# A minibinder against a DUF6630 domain

The target is a DUF6630 domain-containing protein from unclassified Anaerotruncus.

Target sequence: MTEEARLQILEQIAGIITGDDQRAMEEVRLCTREPQVYQQQYCGRYRERGIDLPDAAGNDLQWLGVADILIEHGYAAERDWKDEKEDFIYFLSQLRPFAALGLSIQEDELDEDDGIDAWCEILARQWSAEKVRVADFGIDSDSYVLFLAGEEQLSALQKLAKQIGQWIT

Starting binder: SEEELFEKYYREVREILERHGIDEELVEEVMRNLEKGFIPKLRVKLEDYPEVFKEVRDVVNELVREIKRLRR

Predicted starting complex, target first:
């Protein structure tokens, strides 16, 4: 795969998740097309992950950059695998697509002693009419990077991520 | 202690993987991800073994419940 093809796939993934949000995509293109500029401008985001640039420490800085952009622009929420039910619900409900898609959460169906995987299964059932799921933008960490996607969009996203050696579930 | 809980449940995960005949290379890869705390990645690592993934997920969920009990 050529470098140009990889960068196009990364931009396509971000475009699908953000609905081509102009402000988010400006940062994505900086991250993909001018990575040194992005990394200098947003080095604090990498520092929060324990990455002291210019040493990437084995990380895909552009993939992580997109994850951070999704979070900063309200399209994803990063949640520890041991998250609490109340916090999971709050941060998921604050995502920009949540209100735009008319979603709501029936909290009584979520067991506080469960975890994110179980809660997302229940939400997929609650949202079957909307055909929306909670998806995970895969990074190597103890945290999910959760976002909302239509089922068809999610299928496309999973295929795109796989082509560049990354994962979305 | 939380450390004791982690060791207990990681041992249970290894036993599940070995009982199902999972190749040693994949077993070690799954265990490395568990030890690093890369819980979200387990579904991808076990994508070819959905029934095994369900058993592992059940163990991880029980670990979550036990950790939450310790914090109360």

All structures and outcomes described here are model predictions, not experimental results.

## The acidic loops and W81

The first design makes the change G37→D in a binder loop, where the glycine only grazes target W81, S141 and D142. Following this change, the binder is predicted to bind far more weakly. The model cannot place it on the target with any confidence. A negative charge near target D142 may be repelled, or the loop may need glycine's backbone freedom.

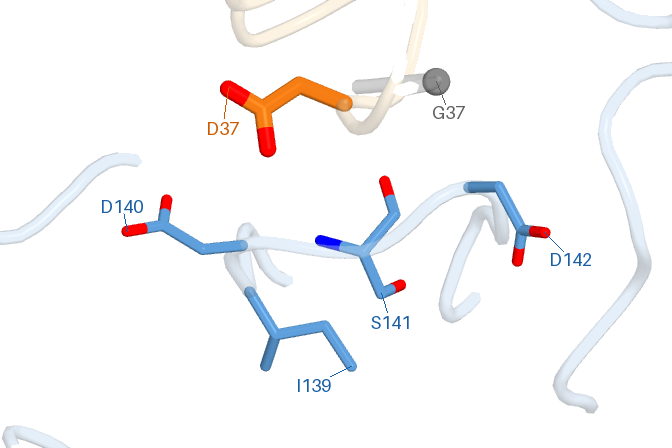
G37→D laid onto the earlier design's pose near target D140, S141 and D142, with the old residue gray, the new side chain orange and target residues blue. Throughout, dashed lines are the polar contacts of just the one model drawn; the discussion ignores those that don't recur across predictions.

Next comes K68→W in binder helix 4, where the lysine hydrogen-bonds to the backbone of target D83, E112 and D114. As a result, predicted affinity falls. The tryptophan rests against target E84 and makes none of those bonds. A lysine's charged tip can serve several backbone carbonyls at once, which an indole ring probably cannot imitate.

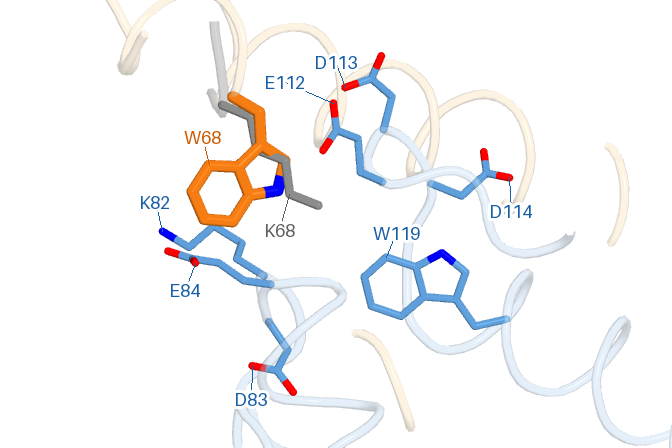
K68→W with target D83, E84, E112, D114 and their neighbors.

R65→E changes a residue on the same helix that lies against target D113 and forms a salt bridge with D114. Per the model, this probably impairs recognition of the target severely. No reliable bound arrangement emerges. The likely cause is charge reversal, which turns attraction to a run of acidic residues into repulsion.

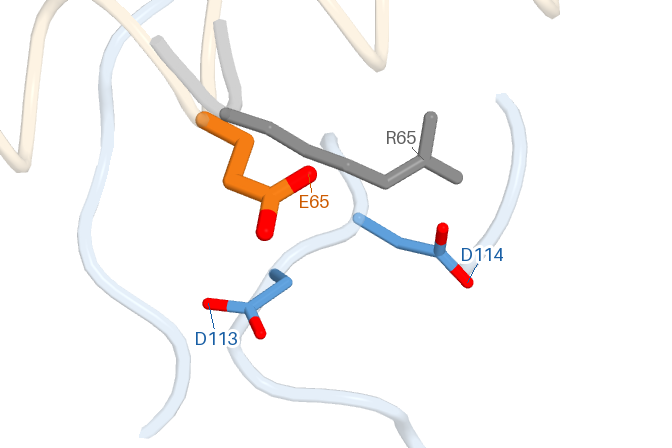
R65→E with target D113 and D114.

V60→R, also in helix 4, replaces a valine that touches target W81. Following this change, modelled binding is weaker. The arginine only brushes target D117 and Y144, while binder I39 loses W81, P40 loses Y144 and R43 loses its salt bridge to D117. Even against an acidic target, a long charged side chain seems disruptive in this nonpolar spot. The starting design remains the current lead.

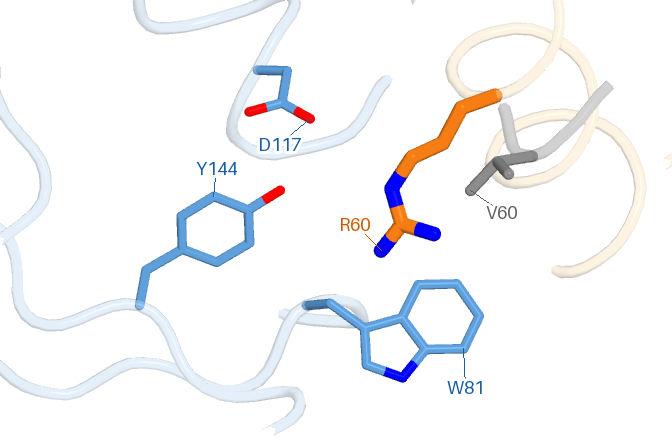
V60→R with target W81, D117 and Y144.

## Around W167, D114 and K162

In binder helix 3, V44→A trims a side chain that sits against target W167. As a result, the binder gains predicted affinity, and this design becomes the current lead. Alanine still touches W167, and two interactions appear elsewhere: binder E47 forms a salt bridge with target K162, and binder N61 hydrogen-bonds to target D114. The smaller, helix-friendly residue may let the binder settle into a better position.

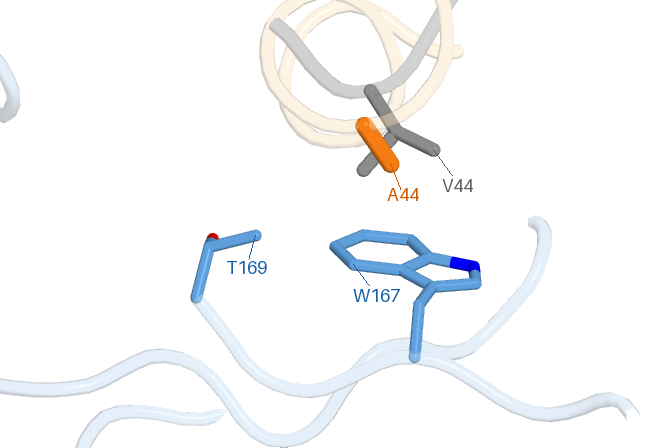
V44→A with target W167 and T169.

With A44 in place, N61→Q lengthens a helix 4 residue that nestles against target D114 and hydrogen-bonds to both D114 and the backbone of G115. Per the model, the change probably impairs recognition. Glutamine makes neither bond and has only faint contact with target D117 and A118. The amide group is the same, so the extra methylene presumably carries it out of position.

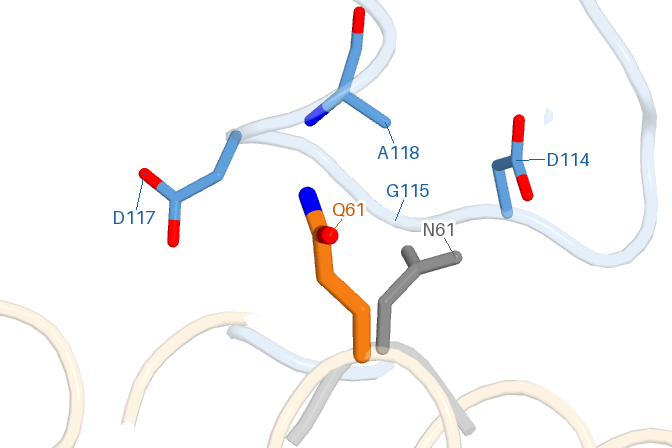
N61→Q with target D114, G115, D117 and A118.

E47→D shortens the binder loop residue that pairs with target K162. Following this change, the binder is expected to bind more weakly. Aspartate still forms the salt bridge, so the contacts do not explain the loss.

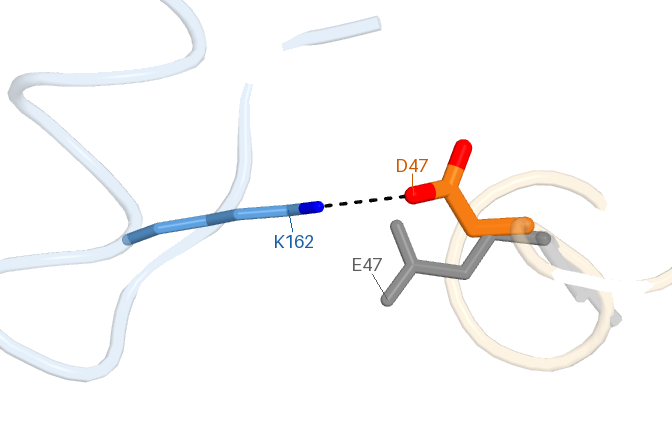
E47→D with target K162.

## The D140 loop and the D114 loop

K41→Y replaces a helix 3 lysine that forms a salt bridge with target D140 and lies along W167. As a result, much predicted affinity is lost. Tyrosine touches target G138, D140 and W167 and hydrogen-bonds to the backbone of the first two, but the salt bridge is gone. Binder P40 also loses S143, N61 loses its bond to G115, and L63 loses W81. The ring's local contacts apparently cannot make up for the missing charge and the disturbance elsewhere.

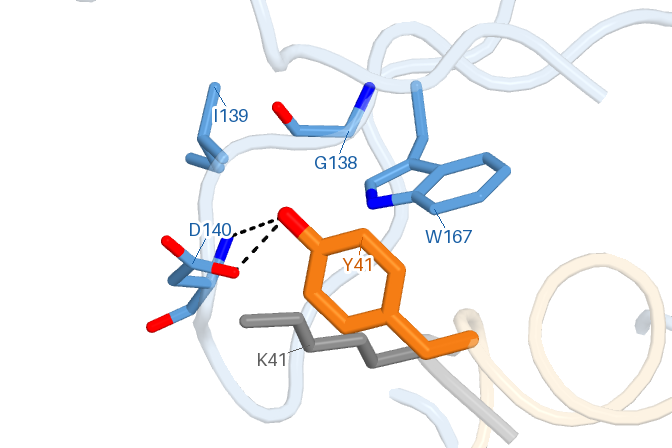
K41→Y with target G138, I139, D140 and W167.

F38→Q changes a binder loop residue whose ring leans on target D140 and S141. Per the model, this probably enhances recognition, and the design becomes the current lead, carrying A44 and Q38. Glutamine keeps both contacts and adds a hydrogen bond to the backbone of D140. This polar loop plausibly suits an amide better than a ring that can only lie against it.

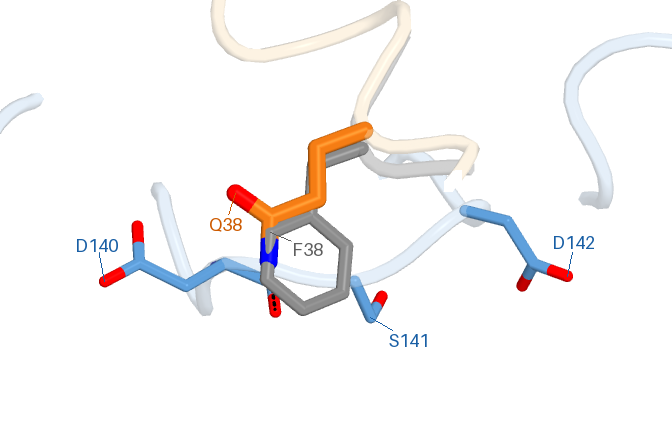
F38→Q with target D140, S141 and D142.

N61→Q now returns on this new background, where the asparagine still bonds to target D114 and the G115 backbone. Following the change, predicted binding is weaker. Glutamine merely skims target D113, D114, G115 and A118, and binder K68 loses contact with D113. Binder R43 gains a salt bridge to D117, but that is not enough. Seeing the loss on two backgrounds strengthens the inference that side-chain length matters here.

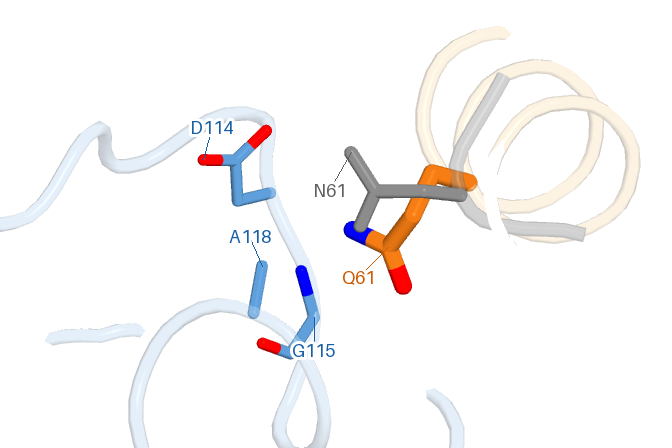
N61→Q with target D114, G115 and A118.

## W81, K82 and Y144

F6→E, in binder helix 1, replaces a phenylalanine that touches target W81. As a result, modelled affinity rises, and the current lead now carries E6, Q38 and A44. The glutamate forms a salt bridge with target K82, binder E2 gains one with the same lysine, and R43 pairs with target D117. K82 is a positive residue on a mostly acidic surface, and matching it appears to be worth more than this one aromatic contact.

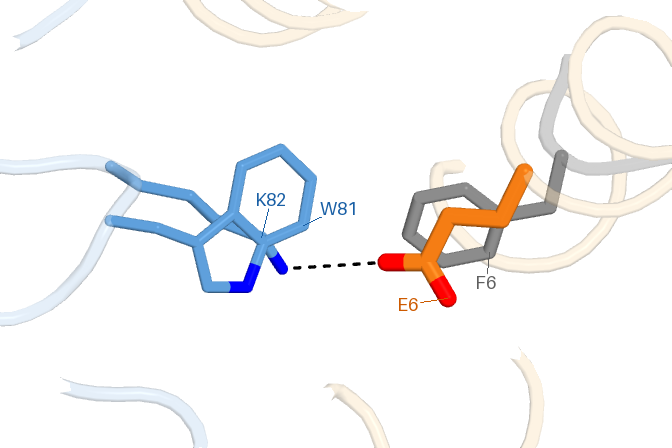
F6→E with target W81 and K82.

P40→L changes a helix 3 proline that fits against target D142, S143 and Y144. Per the model, this probably damages recognition badly. Leucine keeps Y144 but otherwise meets D117 and D136. Binder Q38 loses its hold on D140 and R57 no longer lies against E121, although R72 gains a salt bridge to E112. The larger residue seems to shift the binder away from the D140 loop.

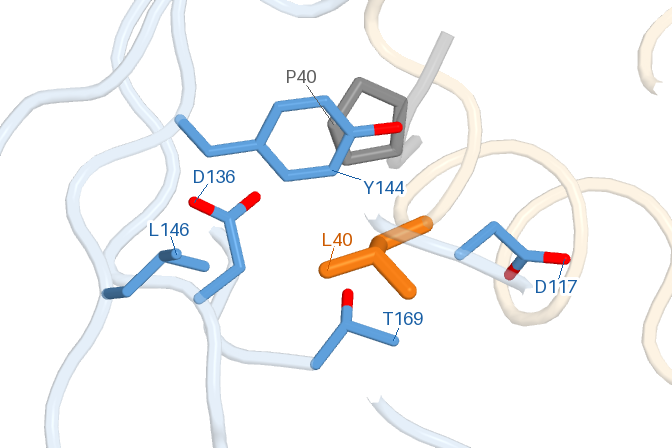
P40→L, with the old binder laid onto the new pose, near target D117, D136 and Y144.

L63→F enlarges a helix 4 residue that contacts target W81. Following this change, the binder is predicted to bind much more weakly. Phenylalanine still touches W81, and binder R71 comes up against K82, but the salt bridges from binder E6 to K82 and from R43 to D117 both disappear. The rigid ring may be too bulky to fit without displacing its neighbors.

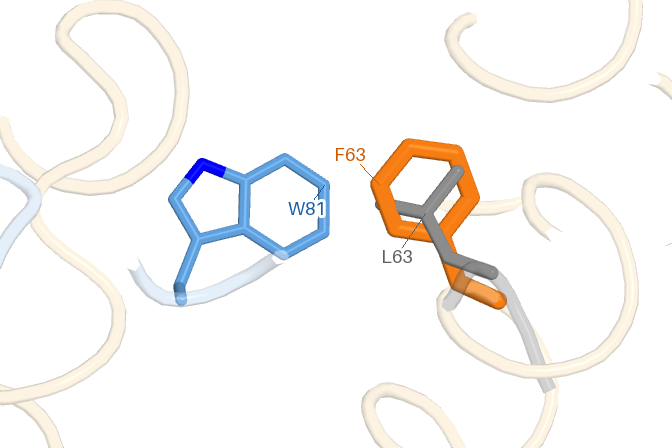
L63→F with target W81.

I39→S puts a small polar residue in helix 3, where isoleucine meets target W81. As a result, predicted affinity drops sharply. Serine hardly reaches the tryptophan. Binder P40 and V60 now touch W81, while Q38 lets go of D140 and R43 of D117. The binder may be shifting to fill the gap left by the isoleucine, at the expense of its polar contacts.

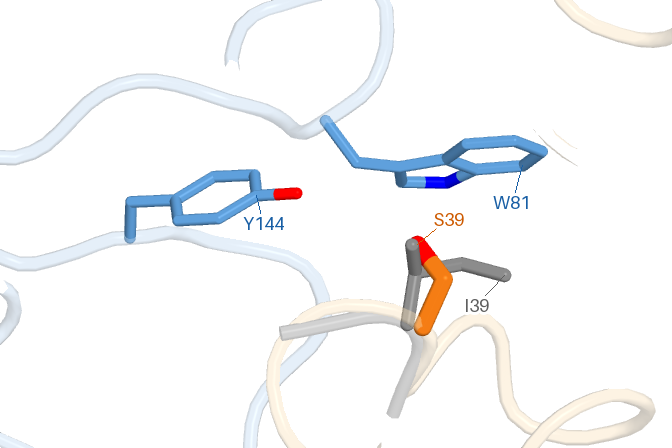
I39→S with target W81 and Y144.

## G115, Y144 and the helix 1 edge

N61→H puts a ring in place of the asparagine that bonds to target D114 and the G115 backbone. Per the model, this probably impairs recognition. Histidine keeps the contact and hydrogen bond with D114 but not the bond to G115. Binder V64 also loses G115, while R71 gains contact with K82. Both glutamine and histidine miss the G115 bond, which suggests that asparagine's compact shape is what lets it serve both partners.

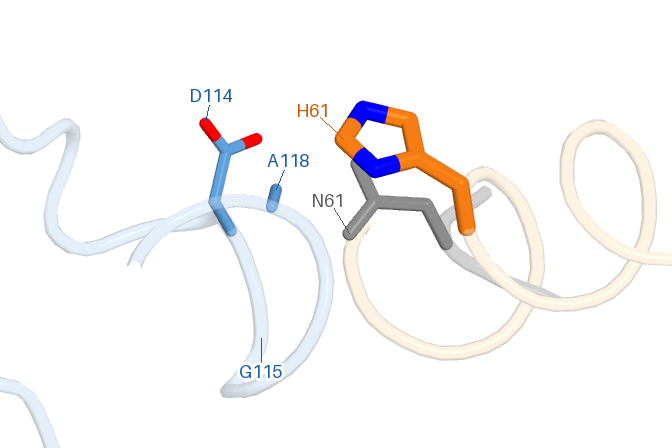
N61→H with target D114, G115 and A118.

P40→W places the largest side chain where proline meets target D142, S143 and Y144. Following this change, modelled binding is far weaker. Tryptophan spreads over target D136, G138, I139, Y144 and W167, and binder R71 gains contact with K82 and a salt bridge to E84. Binder Q38 trades its close contact and backbone bond with D140 for a different hydrogen bond to that residue, and R57 no longer lies against E121. As with leucine, extra bulk seems to unseat the binder, though the loss of proline's rigidity may also matter.

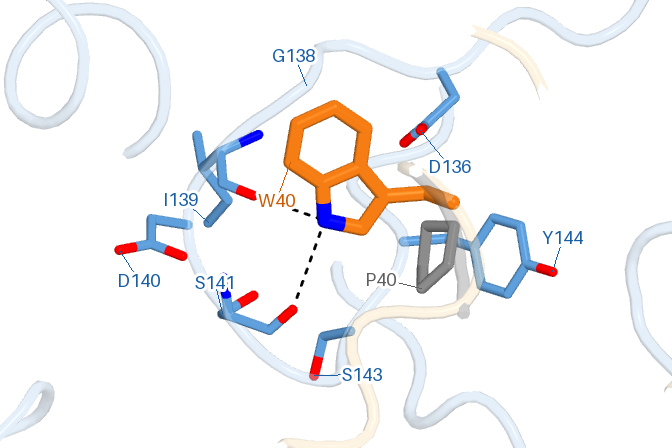
P40→W with target D136, G138, I139, Y144 and their neighbors.

E6→P replaces the helix 1 glutamate that pairs with target K82. As a result, some predicted affinity is lost. Proline makes no lasting contact with the target. Binder E2 also loses K82, R65 loses its salt bridge to D113 and R57 no longer lies against E121, while R72 gains a bridge to E112. Proline removes the charge and probably distorts the helix too, and this design cannot separate the two effects.

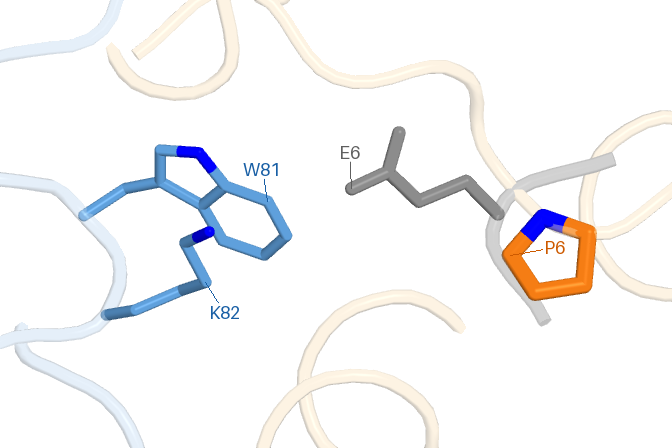
E6→P with target W81 and K82.

## What this target wants from a binder

The best design carries F6→E, F38→Q and V44→A. It is predicted to bind far better than the starting design, and the model is confident in its interface.

Final binder: SEEELEEKYYREVREILERHGIDEELVEEVMRNLEKGQIPKLRAKLEDYPEVFKEVRDVVNELVREIKRLRR

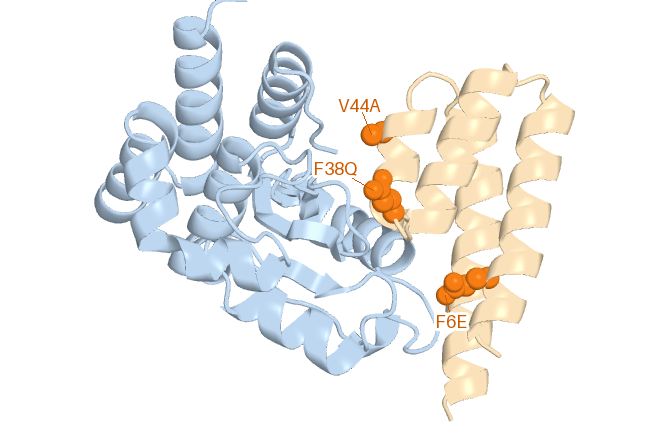
The final complex, with the target pale blue, the binder pale orange and the side chains that differ from the start as orange spheres.

The predictions favor a nonpolar cluster around target W81, formed by binder I39, L63, V64 and I67. Keep these aliphatic and medium-sized: serine at 39 and phenylalanine at 63 both fare much worse, and arginine at nearby 60 is also disfavored. Compact residues suit helix 3, with proline at 40 against target D142 to Y144 and alanine at 44 against W167.

Around that center, the predictions favor charges matched to their local partners. Binder K41 pairs with target D140, R43 with D117, R57 with E121, and R65 with D111, D113 and D114, while K68 bonds to the backbone of D83, E112 and D114. Binder acids belong opposite the target's lysines, with E2 and E6 at K82 and E47, in preference to aspartate, at K162. Amides supply the precise hydrogen bonds: glutamine at 38 for the D140 backbone, and asparagine at 61 for D114 and G115.

The predictions argue against acids at 37 or 65, aromatic rings in place of K41 or K68, larger residues at 40 or 61, and proline at 6. Judge each change across the whole interface, because a side chain that gains contacts of its own can still cost the binder more valuable ones elsewhere.